Nanobody design against an ABM domain-containing protein

Target, an ABM domain-containing protein: MISITAIIKSKQENIEQVRNMVHHLVTETRKEDACIRYDLHTAENVFIIWEEWKDQAGLDIHNNQSYLQDFITKSETLTASPIQVYKTIQSL

Starting nanobody, numbered sequentially along the chain: QVQLQESGGGLVQAGGSLRLSCAASGGNLGFYNMAWFRQAPGKAREFAAGIRGRDGSTDYEDSVKGRFTISRDNAKNTMYLQMNSLKPEDTAVYYCAAVFPFFGPSLSDDDTYDYWGKGTQVTVSS

Predicted starting complex, target first:
Amino acid sequence: MISITAIIKSKQENIEQVRNMVHHLVTETRKEDACIRYDLHTAENVFIIWEEWKDQAGLDIHNNQSYLQDFITKSETLTASPIQVYKTIQSL
Amino acid sequence: QVQLQESGGGLVQAGGSLRLSCAASGGNLGFYNMAWFRQAPGKAREFAAGIRGRDGSTDYEDSVKGRFTISRDNAKNTMYLQMNSLKPEDTAVYYCAAVFPFFGPSLSDDDTYDYWGKGTQVTVSS
Repeated sequence: MISITAIIKSKQENIEQVRNMVHHLVTETRKEDACIRYDLHTAENVFIIWEEWKDQAGLDIHNNQSYLQDFITKSETLTASPIQVYKTIQSL
Repeated sequence: QVQLQESGGGLVQAGGSLRLSCAASGGNLGFYNMAWFRQAPGKAREFAAGIRGRDGSTDYEDSVKGRFTISRDNAKNTMYLQMNSLKPEDTAVYYCAAVFPFFGPSLSDDDTYDYWGKGTQVTVSS
């Protein structure tokens, strides 16, 4: 099992567009068989996704999905900073 | 699942040239960040060259700048390292590495790479 936290900080003027793109991303990602968890939390212009994947093979399939690559490409000019991605280990 | 295979290593005289290839399978790596690392005997693995999938921008370790050129052919799903003016200190096992660019910080940080080849030996004789 692979645990990931992604942090997406939108430019203030792009919040609604980024929200719509993130909602689409969450919807499509949850359809993938290897996706155990894909939980979205929001604070103003910050979108945080907590992800759990069955294994690396499943994550590889996800990383090659056109909807994810499209999201990354379109978000490059919309975010206030580069998207932060952490591979995590449960501490407690 | 993504797999990487290096080729093109071998024995070459100092001042000579080699071209390394890194063929990818199990996924289209045209969007991925990719890099070459090298490990000389008894030394830590070190960054040599990297290329970003998004914009094709490159980065080089100072000791190889002007001598090495990284490139990729997305139609062949293959990355290359052209190595010119080779020196005995370039002797190492060369590894290709790849990562999905979910905005990793640096091409030179080997901890960010998820996929690694088995390596190809380059030996430069004096």

All structures and all verdicts on binding were computed, not measured.

Candidate 1. L29I in CDR1 and T112D in CDR3 replaced nanobody residues that had no steady contact with the target. The candidate ranked higher than the starting design and became the parent. Neither new residue made steady contact, but the backbone of the nanobody's Gly26 gained a hydrogen bond to target Asn64. The benefit was probably indirect and could not be assigned to either edit.

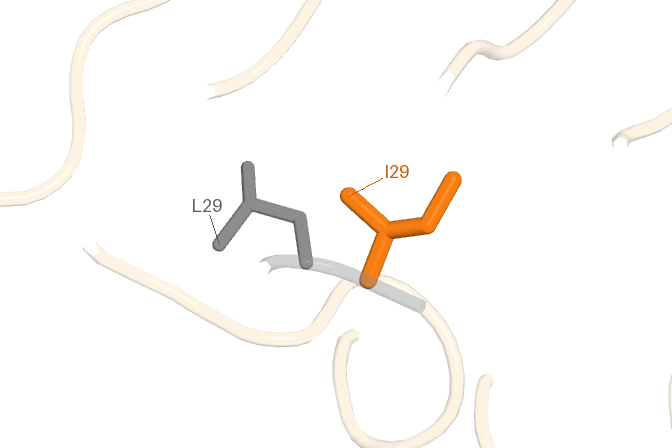
L29I, with no target residue near enough to draw; close-ups show the old side chain in gray, the new one in orange and target residues in blue. These views use one predicted model apiece and draw its polar contacts as dashes; the text goes by what most predictions agree on, which may be fewer bonds.

Candidate 2. G53A added a methyl group to a CDR2 residue that did not steadily touch the target. It ranked higher and was carried forward. Ala53 also stayed clear of the target, so contacts did not explain the gain. Alanine is less flexible than glycine and may have steadied the loop.

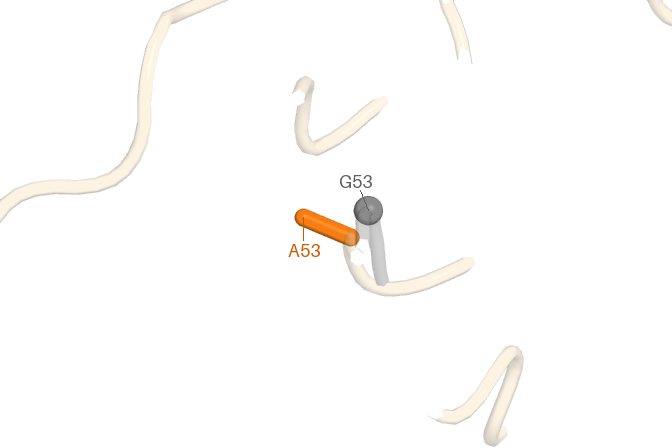
G53A, with no target residue close enough to appear.

Candidate 3. G26L and F31L both altered CDR1, where Gly26 hydrogen-bonded to target Asn64 and Phe31 rested against target Gln69 and Ile72. The pair ranked far lower, and the parent was kept. No reliable binding mode emerged. Leucine may have restricted the backbone at 26 or covered the target helix less well at 31.

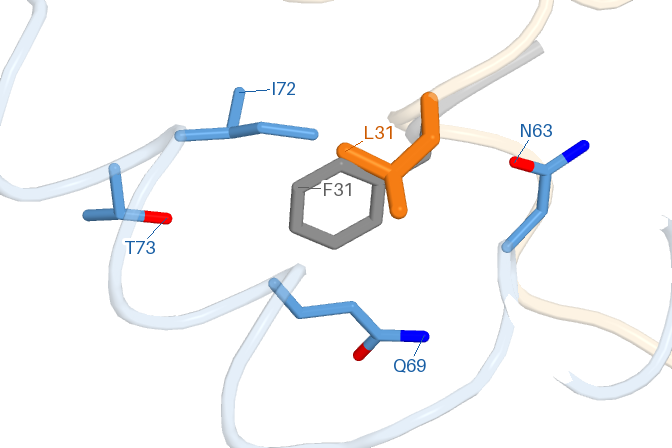
F31L beside target Asn63, Gln69, Ile72 and Thr73.

Candidate 4. G27Y replaced a CDR1 glycine that grazed target Asn64, and R54K a CDR2 arginine that hydrogen-bonded to target Thr73 and formed a salt bridge with Glu76. The result ranked far below the parent. Tyr27 only brushed Asn64, and Lys54 hardly reached Glu76. The nanobody shifted, rearranging its phenylalanine contacts and losing the Gly26 hydrogen bond. Lysine's shorter reach may have contributed, as may tyrosine's bulk.

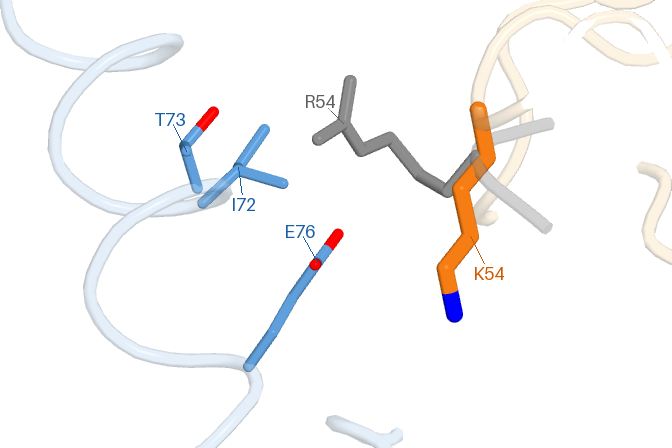
R54K with target Ile72, Thr73 and Glu76.

Candidate 5. F31S removed the ring lying against target Gln69 and Ile72, while R54D reversed the charge facing target Thr73 and Glu76. This candidate ranked far lower, and its placement was uncertain. Serine offers little packing surface and aspartate would be expected to repel Glu76, so either edit could have been responsible.

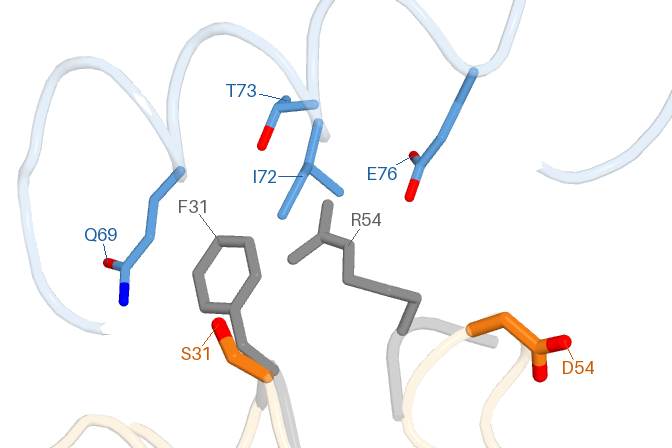
F31S and R54D overlaid on the parent's pose, near target Gln69, Ile72, Thr73 and Glu76.

Candidate 6. P105D changed a CDR3 proline with no lasting target contact. The edit ranked higher, giving a new parent that also carried L29I, T112D and G53A. Asp105 made no lasting contact either, leaving the gain unexplained at the interface. Removing proline's backbone constraint may have let the neighboring Phe102 and Phe103 settle better.

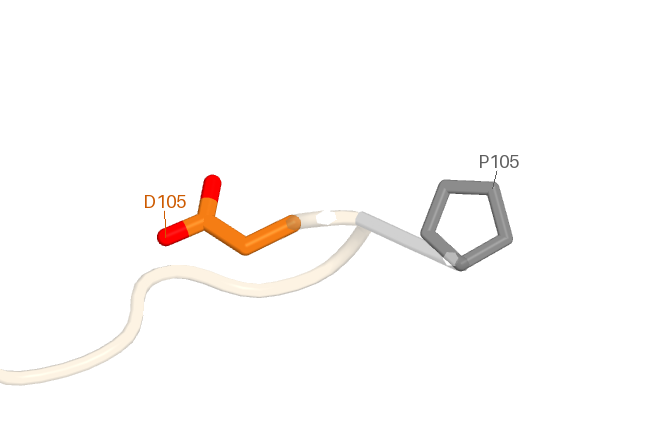
P105D, with the old nanobody overlaid on the new pose and no target residue within drawing range.

Candidate 7. R54F put an aromatic ring in place of the arginine paired with target Glu76. It ranked far lower than the parent. Phe54 leaned against target Ile72, but this hydrophobic contact apparently could not make up for the lost salt bridge.

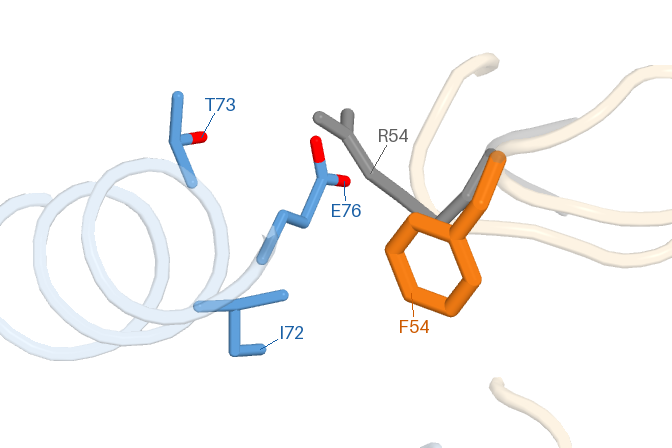
R54F alongside target Ile72, Thr73 and Glu76.

Candidate 8. F102L and Y115N both altered CDR3. Phe102 had lain across the target's strand residues Ile4, Val85, Tyr86 and Lys87, and Tyr115 had both hydrogen-bonded to and pressed against target Asp60. The ranking fell far below the parent's, with no dependable pose. Both replacements were smaller and nonaromatic, and may have left gaps at two separate sites.

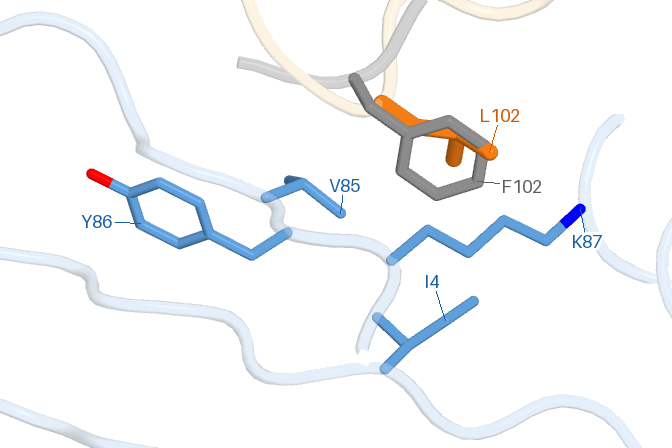
F102L overlaid on the parent's pose, with target Ile4, Val85, Tyr86 and Lys87.

Candidate 9. F31L replaced the ring against target Gln69 and Ile72, and Y115F deleted the hydroxyl of the tyrosine bonded to target Asp60. Together they ranked far lower, and the complex could not be modelled with confidence. Both edits were conservative, suggesting that ring shape at 31, the hydroxyl at 115, or both mattered.

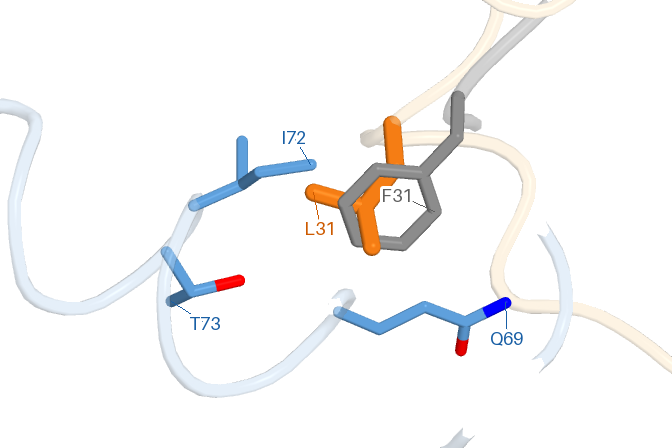
F31L facing target Gln69, Ile72 and Thr73.

Candidate 10. G26N changed the glycine whose backbone bonded to target Asn64, and F100D the CDR3 phenylalanine resting on target Asn63. The candidate ranked far lower and had no well-defined position on the target. Aspartate would have brought charge close to the target's hydrophobic Leu68 and Ile72, though G26N may have shared the blame.

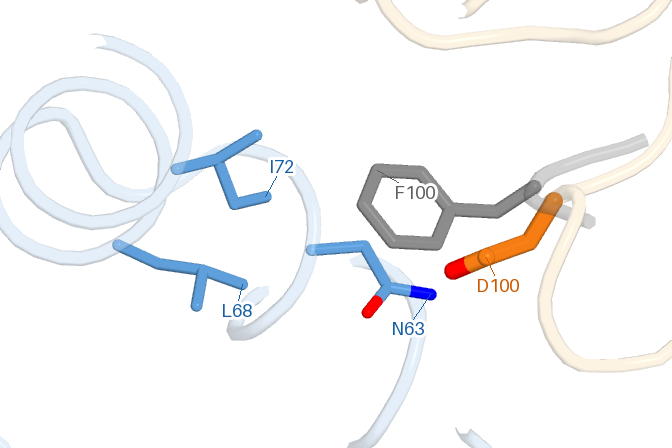
F100D overlaid on the parent's pose, near target Asn63, Leu68 and Ile72.

Candidate 11. F31Y added a hydroxyl to the ring against target Gln69 and Ile72, and R54K shortened the partner of target Glu76. The pair ranked far lower. Tyr31 lay against Asn64 and Gln69, no longer Ile72, and Lys54 again made only marginal contact with Glu76. The nanobody gained backbone hydrogen bonds from Val2 and Asn28 but lost that of Gly26, and Phe102 left target Ile4 and Tyr86. The new bonds seemingly did not offset the losses.

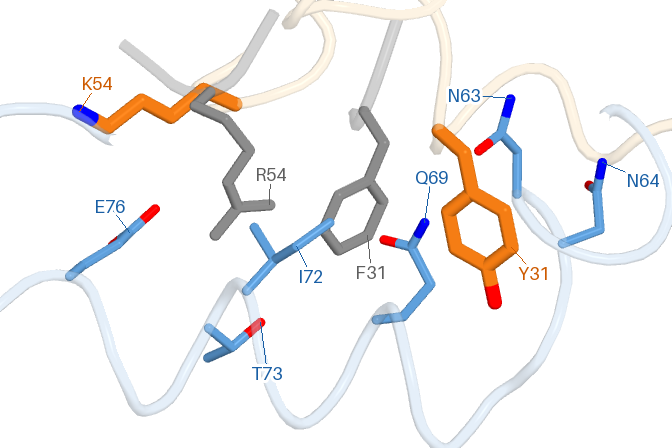
F31Y and R54K among target Asn63, Asn64, Gln69, Ile72, Thr73 and Glu76.

Candidate 12. F102Q substituted a polar amide for the ring spanning target Ile4, Val85, Tyr86 and Lys87. On its own, it ranked far lower. Gln102 still touched Val85 and hydrogen-bonded to target Asn63, but the nanobody moved: Phe31 left Ile72, Phe103 left Gln84, and Gly26 lost its hydrogen bond. The ring had probably helped hold the whole interface in register.

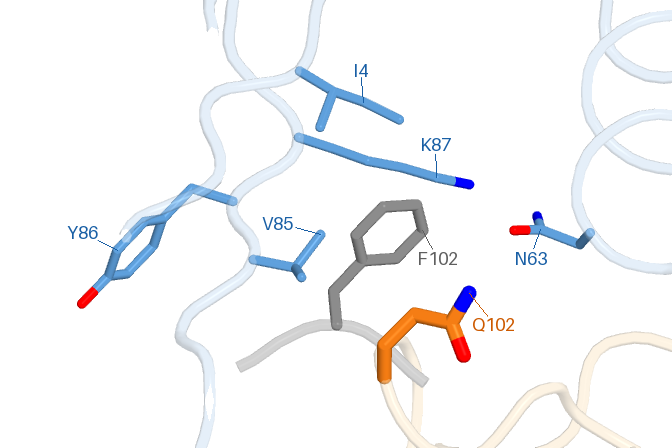
F102Q with target Ile4, Asn63, Val85, Tyr86 and Lys87.

Candidate 13. N28G removed a CDR1 side chain that lightly touched target Asn64 and Gln69, while Y115W enlarged the residue bonded to target Asp60. A far lower ranking followed, without a trustworthy pose. Glycine may have loosened the loop, or tryptophan may have been unable to reproduce tyrosine's hydrogen bond.

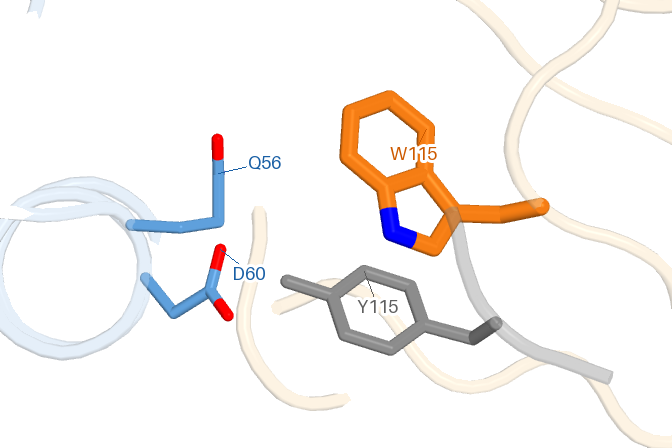
Y115W next to target Gln56 and Asp60.

Candidate 14. R54I exchanged the arginine paired with target Glu76 for a branched hydrophobic residue. It ranked lower, though the drop was milder than with R54F. Ile54 sat against target Ile72 and Glu76, so packing may have partly compensated for the missing charge pair.

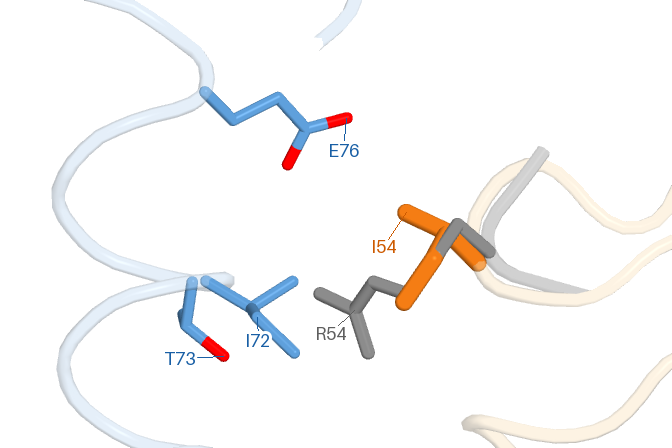
R54I against target Ile72, Thr73 and Glu76.

Candidate 15. G27N altered the glycine skimming target Asn64, and F100N the ring resting on target Asn63. This combination ranked far below the parent, and its docking was unresolved. Asparagine at 100 added no charge, so lost ring packing was a plausible cause, although the CDR1 edit could not be ruled out.

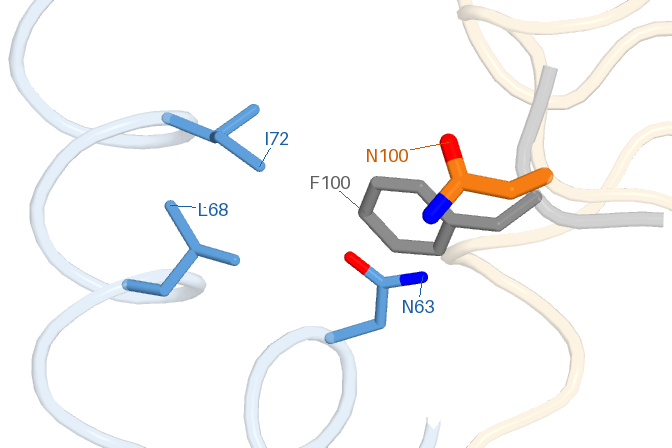
F100N overlaid on the parent's pose, beside target Asn63, Leu68 and Ile72.

Candidate 16. F100E changed only the phenylalanine against target Asn63. It ranked far lower, with no convincing pose. Here the loss could be traced to position 100 alone. All three polar replacements were consistent with a need for a large nonpolar side chain, and glutamate may also have been repelled by target Asp60.

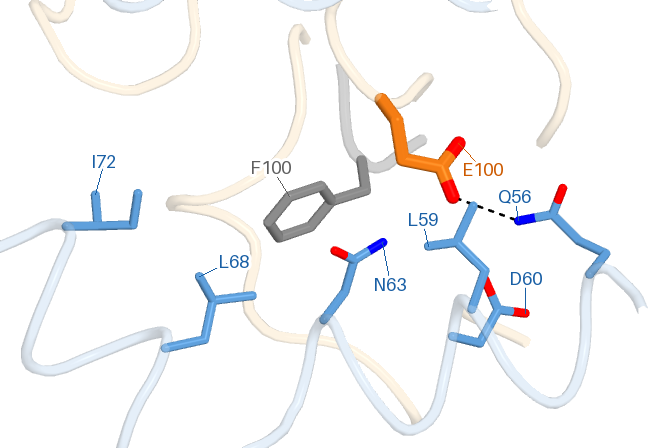
F100E surrounded by target Asp60, Asn63, Leu68 and Ile72.

Candidate 17. N28W placed a bulky indole where asparagine had just brushed target Asn64 and Gln69. The edit ranked far lower and left the binding mode in doubt. Despite its light contact, Asn28 may have shaped CDR1 or occupied a space too tight for tryptophan.

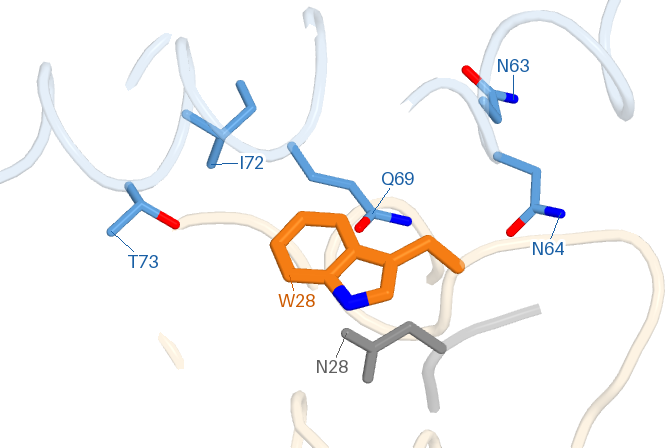
N28W near target Asn63, Asn64, Gln69 and Ile72.

Candidate 18. F102E introduced an acid at the position covering target Ile4, Val85, Tyr86 and Lys87. It ranked far lower, and no pose was well supported. Although Lys87 offered a possible charge partner, this result and F102Q suggested that the patch called for hydrophobic cover.

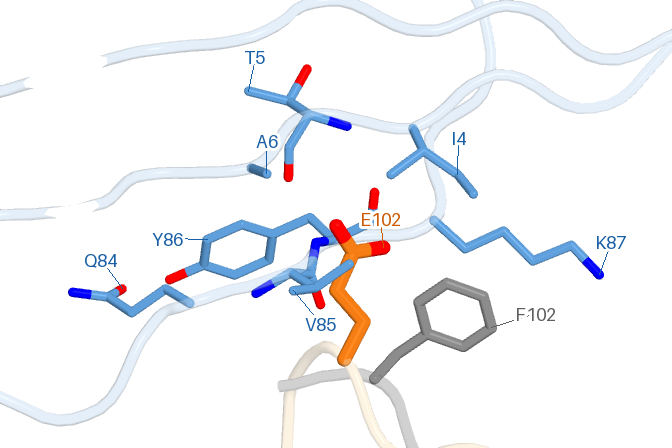
F102E overlaid on the parent's pose, with target Ile4, Gln84, Val85, Tyr86 and Lys87.

Candidate 19. N28F put a phenyl ring in place of the asparagine at the edge of target Asn64 and Gln69. The candidate ranked far lower and could not be placed reliably. As with tryptophan, crowding or a distorted loop was a plausible cause.

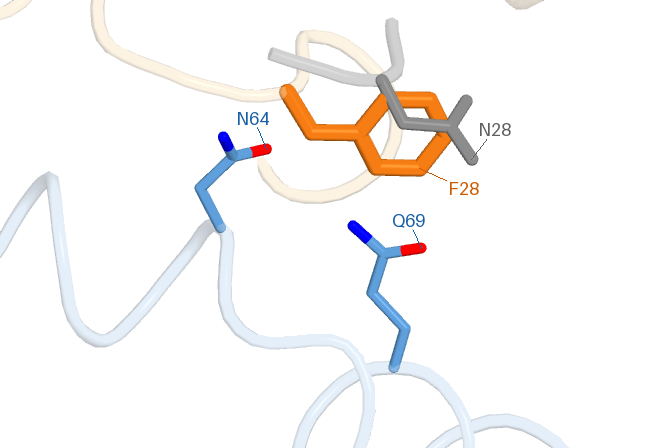
N28F beside target Asn64 and Gln69.

Candidate 6 was the best design overall, carrying L29I, G53A, P105D and T112D. It ranked far higher than the starting nanobody, and its predicted interface was moderately confident.

Final sequence: QVQLQESGGGLVQAGGSLRLSCAASGGNIGFYNMAWFRQAPGKAREFAAGIRARDGSTDYEDSVKGRFTISRDNAKNTMYLQMNSLKPEDTAVYYCAAVFPFFGDSLSDDDDYDYWGKGTQVTVSS

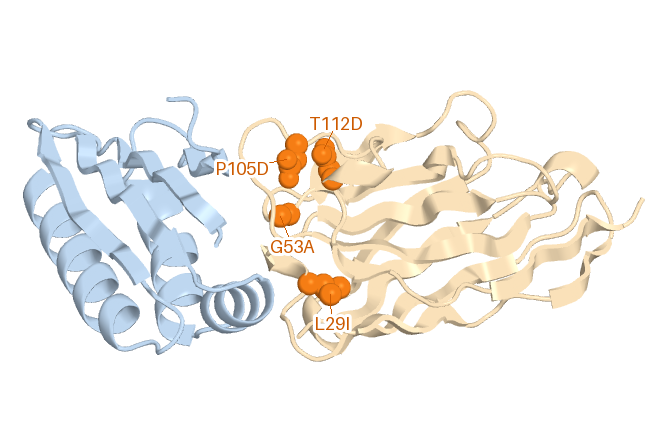
The final complex, with the target in pale blue, the nanobody in pale orange and side chains that differ from the start as orange spheres.

The predictions favored aromatic side chains over both the target's strands and its helices. On the strands, the nanobody's Phe102 covered Ile4 and Val85 through Lys87, while Phe103 lay against Gln84 and Tyr86 and formed a backbone-to-backbone hydrogen bond with Val85. On the helices, Phe100 met Asn63, and Phe31 met Gln69 and Ile72. The polar anchors were Arg54 to target Glu76, Tyr115 to target Asp60, and Tyr32 and the Gly26 backbone to target Asn64. Single edits supported keeping Asn28, Arg54, Phe100 and Phe102. Gly26, Gly27, Phe31 and Tyr115 were changed only in pairs, and Tyr32 and Phe103 never, so their importance was less certain.

The predictions disfavored polar or acidic residues at 100 and 102, large rings at 28, and giving up the salt bridge at 54 for hydrophobic contact. Every gain in predicted binding came from loop positions without steady target contact, which favored keeping the contact residues and adjusting the loops around them.